An aspartate near the end of the target, glutaredoxin, sits on a helical face that mixes charged and hydrophobic side chains, and the starting nanobody reaches it from CDR1 and CDR2. Every structure and binding effect here is computed, not measured.

Target sequence: MIEIYGIASESHKCPACDFSVKRLEEDGIEYSIKTVLQDAKTDLGFEYKRDVIDELRRRIGQPKGSLELPKVFVNGIYIGGAKALLDYLDS

Starting binder: AVQLQASGGGFVQPGGSLRLSCAASGFTSDDVYIGWFRQAPGKEREFVSYIRIIYGRTYYEDSVKGRFTISRDNSKNTVYLQMNSLRAEDTATYYCAAYELDGEYDILYEYWGQGTQVTVSS

A model of the two together, with the target as the first chain:
């Protein structure tokens, strides 16, 4: 079971997230994705999903600091970001 | 700057063959996927094939498996798509695309080349 924390928004792009999802779909691999932000009527055009961000920080042990995306889990185990996932799939 | 130069398109009868080439340059990372997408008029662009250069791992859309072969030049960032047993439904503009992975920052960069036309008609 592959779990991805990333951005799944039309107005805000995460190319690494999009490529990761495309690769999983091409291989027919089941996955879930949770977005850390969503489109909103704000000055920035989005809002953070704080519950998702807090959950992610607990799971990776990073209570503060910047979060590079995506963050990927395989069978509940944190493996890293897009390159880690792609190495897992291609190696 | 990254450049992708596609060539090798043309007109061919059903059952024929064509070989597409994509000359790629300008990457700062060694970890790159290079491959092909195609788009027929009025249709969505679709994945055809790509290769992850560092592993030599190849991927194909189901409809082209067994007919198309992607390969690379060992000394160059040139990727080839050998298209055999061509069918009318393979008619499309074929685009070379690349995905460059920056492992330090976990960033993916996407690049597209100009298209080359493949027409399969009797």
């Amino acid at each position: 079971m592959i779990e991805i924390y990333g951005i799944a928004s039309e107005s805000h792009k995460c190319p690494a997230c999009d490529f990761s999802v495309k690769r999983l779909e091409e291989d027919g691999i089941e996955y879930s994705i949770k977005t850390v932000l969503q489109d909103a009527k704000t000055d920035l055009g989005f809002e953070y999903k704080r519950d998702v961000i807090d959950e992610l920080r607990r799971r990776i042990g990073q209570p503060k600091g910047s979060l590079e995306l995506p963050k990927v889990f395989v069978n509940g185990i944190y493996i890293g970001g897009a390159k880690a996932l792609l190495d897992y799939l291609d190696s | 700057a990254v450049q992708l130069q596609a060539s090798g398109g043309g007109f061919v009868q059903p059952g024929g063959s064509l070989r597409l080439s994509c000359a790629a340059s300008g990457f700062t990372s060694d970890d790159v996927y290079i491959g092909w997408f195609r788009q027929a008029p009025g249709k969505e662009r679709e994945f055809v094939s790509y290769i992850r250069i560092i592993y030599g791992r190849t991927y194909y859309e189901d409809s082209v498996k067994g007919r198309f072969t992607i390969s690379r030049d060992n000394s160059k960032n040139t990727v080839y798509l050998q298209m055999n047993s061509l069918r009318a439904e393979d008619t499309a503009t074929y685009y070379c695309a690349a995905y460059e992975l920056d492992g330090e920052y976990d960033i993916l960069y996407e690049y597209w080349g100009q298209g080359t036309q493949v027409t399969v008609s009797s």

Numbering is sequential along each chain, which makes that aspartate D90. Each variant is compared with its parent sequence, the best design so far.

## Variant 1

True or false: R57P with Y99L strengthens binding?

Prediction: False; binding weakens. In the parent sequence, binder R57 hydrogen-bonds to the backbone of target D90, and binder Y99 rests against target F19. The variant cannot be placed reliably, and neither change can be blamed alone.

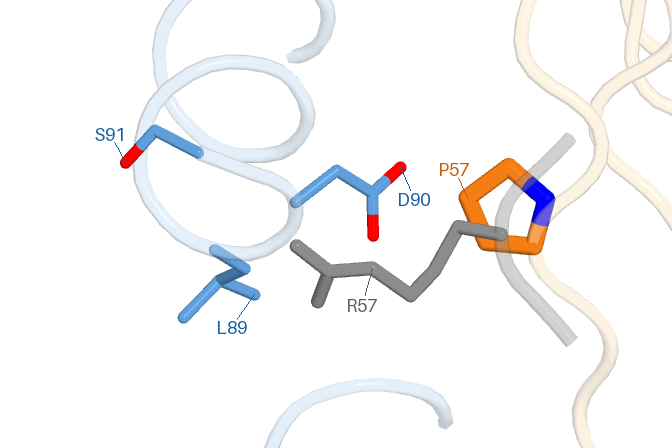
R57P near target L89, D90 and S91, with the old side chain gray, the new one orange and target residues blue. These views use one predicted model apiece and draw its polar contacts as dashes; the text goes by what most predictions agree on, which may be fewer bonds.

## Variant 2

What would you expect from R57K with Y105R?

Prediction: Stronger binding, probably. Binder K57 trades arginine's backbone hydrogen bond for a salt bridge to target D90. In CDR3, Y105 only grazes target E68, and R105 finds no lasting partner. The bridge is a plausible cause, though not isolated. Both changes carry forward.

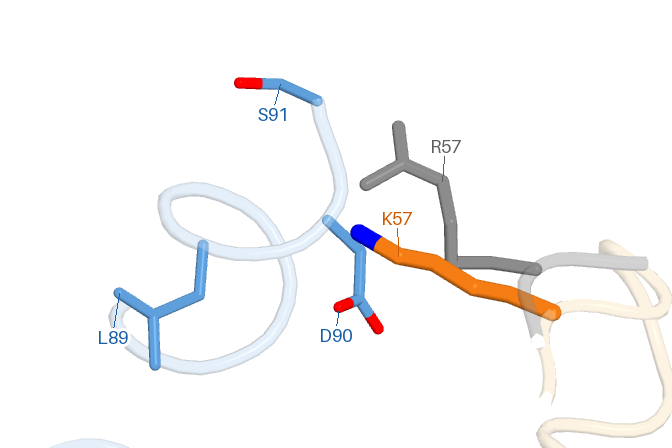
R57K beside target L89, D90 and S91.

## Variant 3

Does D31S with Y33W improve, impair or maintain binding?

Prediction: It likely improves binding. In CDR1, serine gives up a salt bridge to target K83 but removes a negative charge near target D87, possibly easing repulsion. Tryptophan keeps tyrosine's contacts with target F19, L86 and D90, losing a hydrogen bond to R23. Binder D30 now pairs with target K83. Both changes are kept.

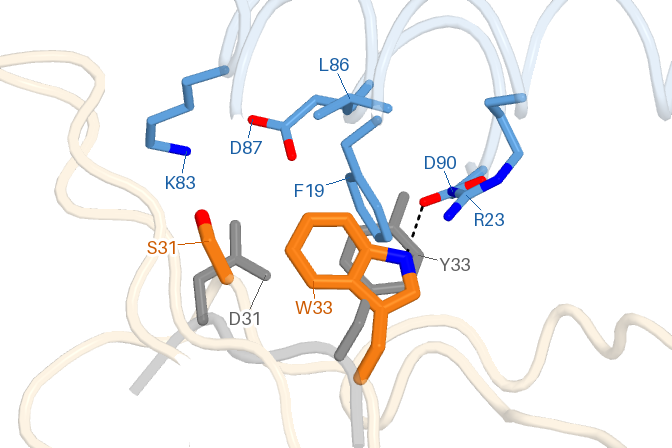
Y33W and D31S with target F19, K83, L86, D87 and D90.

## Variant 4

In which direction do R52W and Y59N push binding?

Prediction: Sharply downward. In the parent's CDR2, R52 forms salt bridges with target D87 and D90, while Y59 lies against target R23 and E26. No dependable structure emerges, but neutral tryptophan cannot form those bridges, and asparagine offers less packing surface.

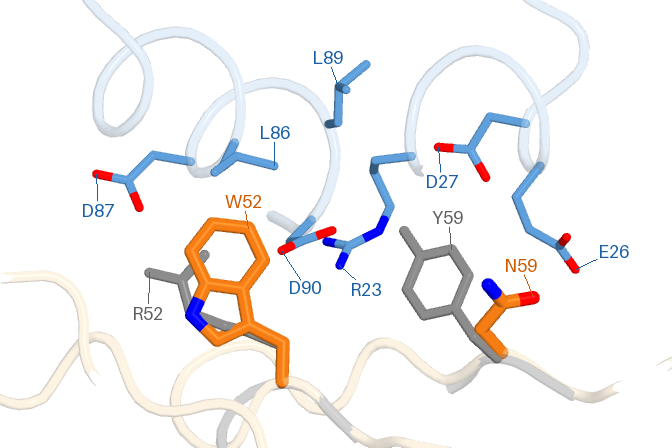
R52W and Y59N laid onto the parent pose, near target R23, E26, D87 and D90.

## Variant 5

Is the variant with W33M and Y50V a poorer binder than the parent sequence?

Prediction: Yes, far poorer. Binder W33 and Y50 both press against target F19, and hydrogen-bond to target D90 and R23, respectively. The variant's placement is uncertain, but losing both rings and their polar groups may explain the drop.

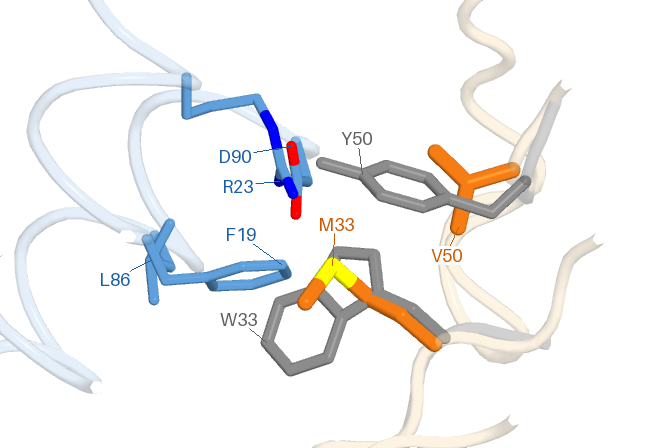
W33M and Y50V on the parent pose, with target F19, R23, L86 and D90.

## Variant 6

True or false: W33Y strengthens binding?

Prediction: False; binding is essentially unchanged. Tyrosine still meets target F19 and hydrogen-bonds to D90, while its other packing shifts from target L86 to R23 and D90. Either ring seems to serve, which suggests that D31S supplies the gain in variant 3. W33 stays.

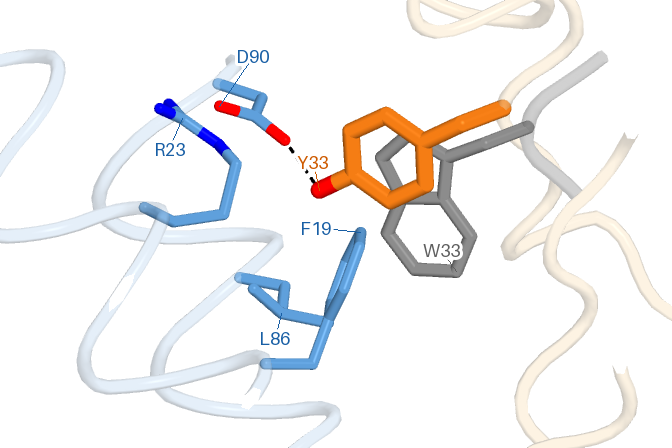
W33Y among target F19, R23, L86 and D90.

## Variant 7

What should happen with S31R and Y99V?

Prediction: Expect much weaker binding. Binder S31 only brushes target K83, and binder Y99 covers target F19. With no trustworthy pose, the reasons are tentative: arginine may repel the lysine, and valine may be too short to reach the ring.

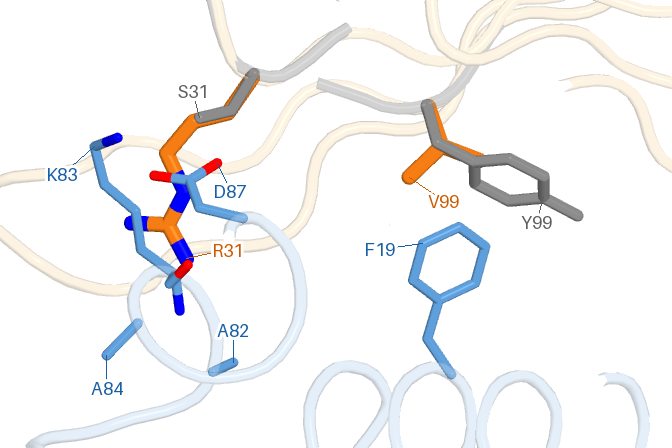
Y99V and S31R on the parent pose, near target F19, K83 and D87.

## Variant 8

Would Y55D with D106G improve, impair or maintain binding?

Prediction: It likely impairs binding severely. Binder Y55 lies across target D87, D90 and S91, and binder D106 hydrogen-bonds to the backbone of target A82. The new contacts are unresolved, but aspartate may be repelled by that acidic patch, and glycine has no side chain to offer.

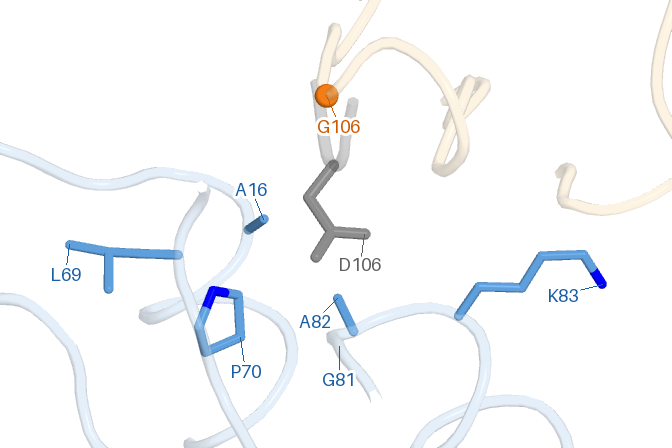
D106G on the parent pose, near target L69, P70, G81 and A82.

## Variant 9

Which way does Y55L move binding?

Prediction: Downward. Leucine touches target D90 but loses tyrosine's reach to D87 and S91, suggesting that a broad ring fits better. Salt bridges from binder D30 to target K83 and from binder K57 to target D27 also disappear.

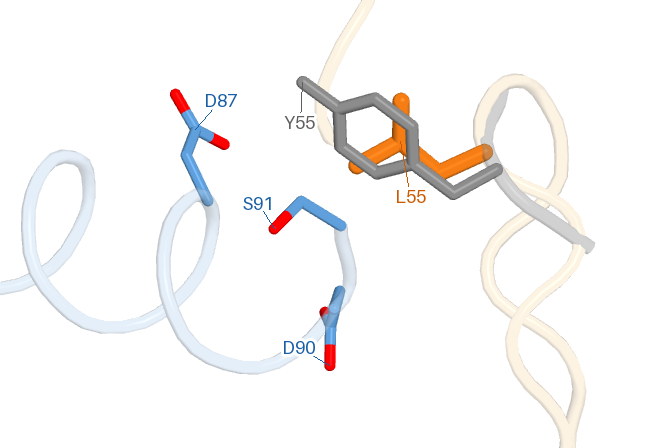
Y55L facing target D87, D90 and S91.

## Variant 10

Is the Y50D variant a poorer binder than the parent sequence?

Prediction: No, it is a better one. In CDR2, Y50 leans on target F19 and R23 and hydrogen-bonds to the latter. Aspartate exchanges all this for a salt bridge with R23, and charge pairing appears to be worth more. Binder Y59 also gains a hydrogen bond to target D27, and binder D106 reaches target L69. Y50D carries forward.

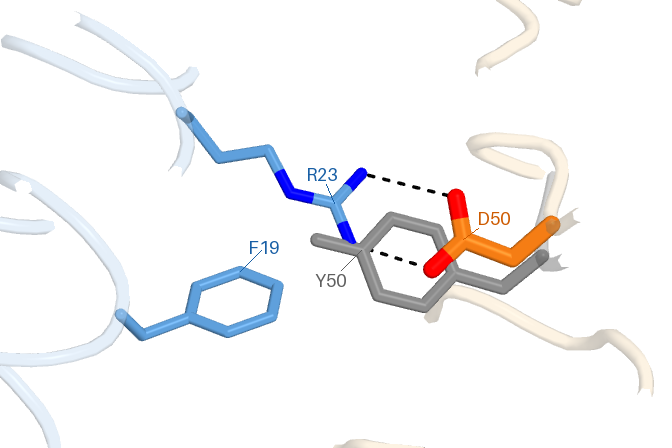
Y50D beside target F19 and R23.

## Variant 11

True or false: S31W with R52Y tightens binding?

Prediction: False; binding gets much weaker. Tyrosine cannot reproduce the salt bridges from binder R52 to target D87 and D90, and tryptophan adds bulk where serine skims target K83. Either could matter, since no reliable arrangement is found.

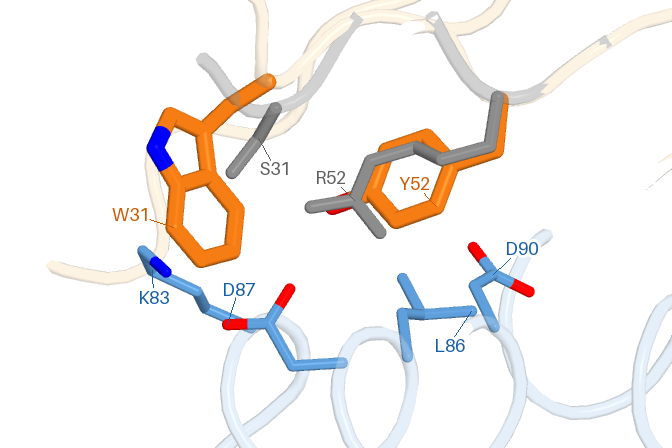
R52Y and S31W on the parent pose, with target K83, L86, D87 and D90.

## Variant 12

What would you expect if Y55F and Y59K were applied?

Prediction: Weaker binding, likely. Binder F55 retains the packing against target D87, D90 and S91. Binder K59 still touches target R23 and E26, and swaps tyrosine's hydrogen bond and packing at target D27 for a salt bridge. These contacts do not clearly explain the loss.

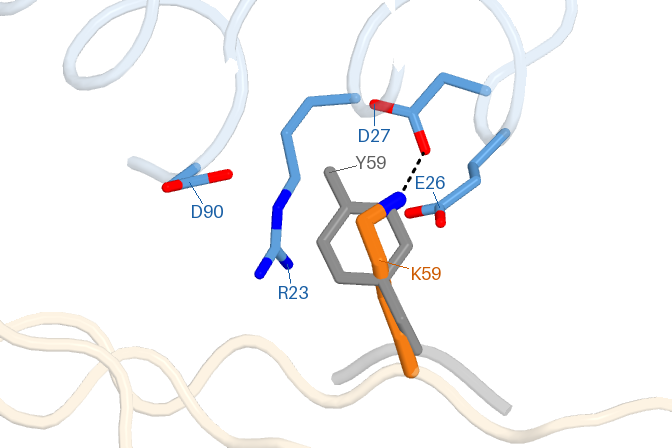
Y59K near target R23, E26, D27 and D90.

## Variant 13

Do W33Y and Y55S improve, impair or maintain binding?

Prediction: They likely impair it greatly. Binder Y33 keeps target F19 and L86 but loses the hydrogen bond to D90. Binder S55 bonds to target D90 but no longer covers D87 or S91. W33Y alone is neutral in an earlier parent, so suspicion falls on serine or the combination.

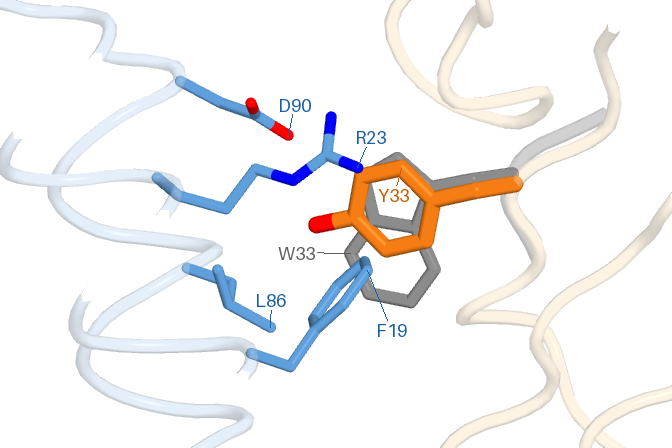
W33Y with target F19, R23, L86 and D90.

## Variant 14

In which direction do R52H and Y99L shift binding?

Prediction: Steeply downward. The variant has no clear binding position. Histidine, short and mostly neutral, probably cannot replace arginine's pairing with target D87 and D90, and leucine may cover target F19 less well than tyrosine.

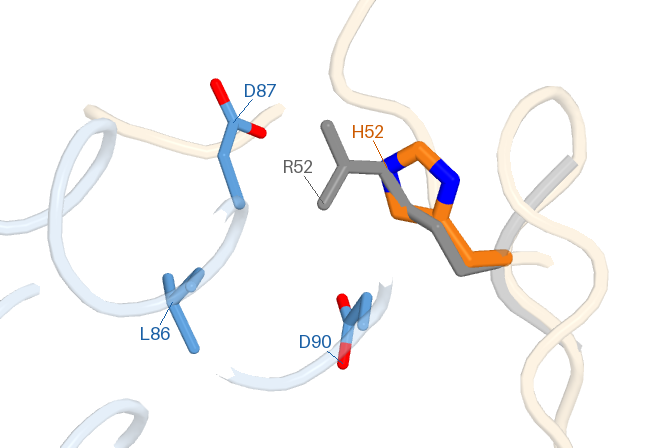
R52H on the parent pose, beside target L86, D87 and D90.

## Variant 15

Does R52K make a poorer binder than the parent sequence?

Prediction: Yes, a far poorer one. Lysine preserves the positive charge, yet no convincing complex results. Charge alone therefore seems insufficient: arginine's longer reach and flat, forked tip may be needed to engage target D87 and D90 together.

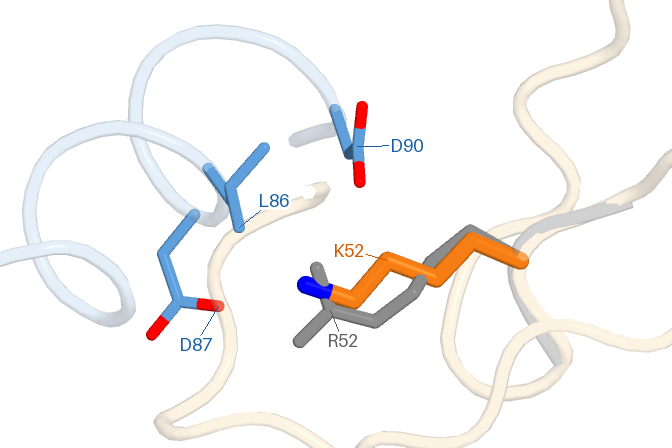
R52K on the parent pose, facing target L86, D87 and D90.

## Variant 16

True or false: Y55T strengthens binding?

Prediction: False; binding weakens. Threonine hydrogen-bonds to target D90 but gives up tyrosine's contact with D87 and S91, and binder W33 loses its own bond to D90. A small polar group apparently cannot make up for the ring.

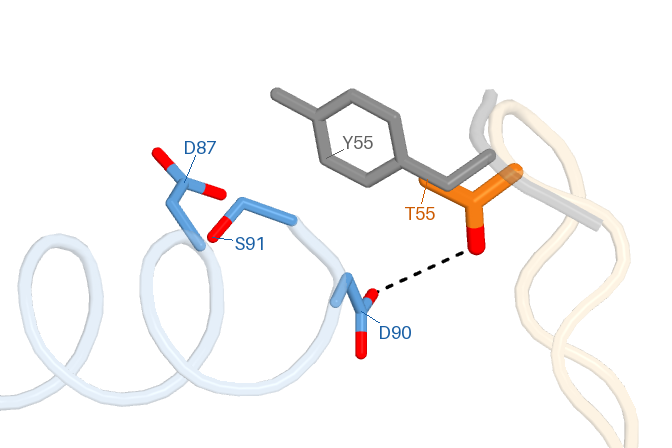
Y55T beside target D87, D90 and S91.

## Variant 17

What would you expect from R52V with G103F?

Prediction: Much weaker binding, probably. Valine cannot form arginine's salt bridges to target D87 and D90. Phenylalanine may also crowd CDR3 where G103 just reaches target K83, though the variant's geometry is too uncertain to tell.

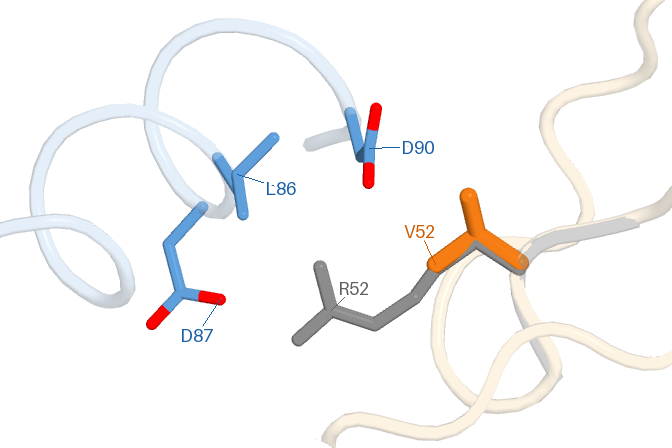
R52V on the parent pose, near target L86, D87 and D90.

## Variant 18

Does R52Y with L101Y improve, impair or maintain binding?

Prediction: It likely impairs binding badly. The charge facing target D87 and D90 is again removed, and a larger ring replaces binder L101 against target A82 and K83. No dependable pose is available, and the effect of L101Y alone is unknown.

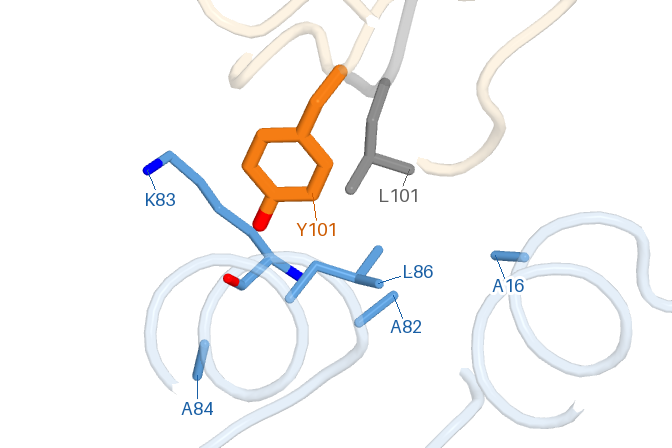
L101Y on the parent pose, near target A16, A82, K83 and L86.

## Variant 19

Which way do Y55T and R105K push binding?

Prediction: Downward. Threonine again bonds to target D90 while leaving D87 and S91. Binder position 105 only grazes target E68 with either side chain. The result resembles Y55T alone, so the missing ring is the likely cause.

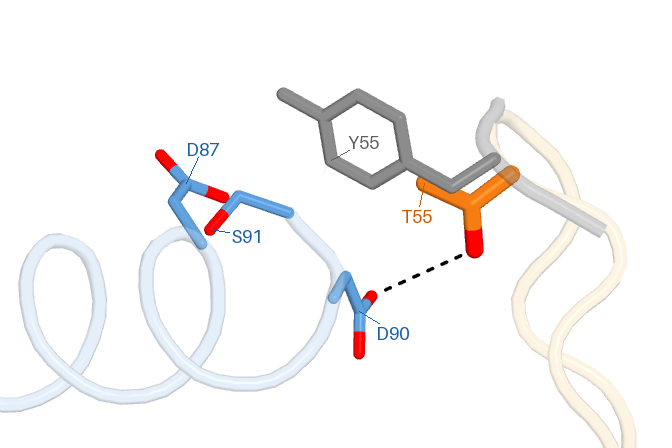
Y55T near target D87, D90 and S91.

## Which design comes out best?

Variant 10, carrying D31S, Y33W, Y50D, R57K and Y105R, is predicted to bind far better than the start, with a confidently modelled interface.

Final binder: AVQLQASGGGFVQPGGSLRLSCAASGFTSDSVWIGWFRQAPGKEREFVSDIRIIYGKTYYEDSVKGRFTISRDNSKNTVYLQMNSLRAEDTATYYCAAYELDGERDILYEYWGQGTQVTVSS

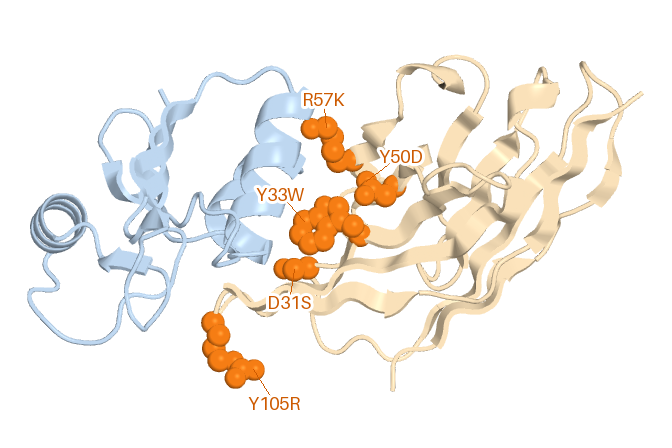
The final complex, with the target pale blue, the binder pale orange and side chains that differ from the start as orange spheres.

## What does this target want from a binder?

Around target D87 and D90, the predictions favor arginine at binder position 52 and a broad ring, tyrosine, at 55. Opposite target R23, they favor aspartate at 50. Binder position 33 accepts tryptophan or tyrosine against target F19, and serine appears preferable to aspartate at binder position 31.

Support for the rest comes only from paired changes: binder K57 near target D27 and D90, binder Y59 along target R23, E26 and D27, binder Y99 on target F19, and binder L101 and D106 around target A82.

The predictions argue against replacing binder R52, even with lysine, against shrinking Y55 and, less certainly, against removing the ring of Y99. They also caution against judging a change by a new hydrogen bond or salt bridge without weighing the packing it gives up.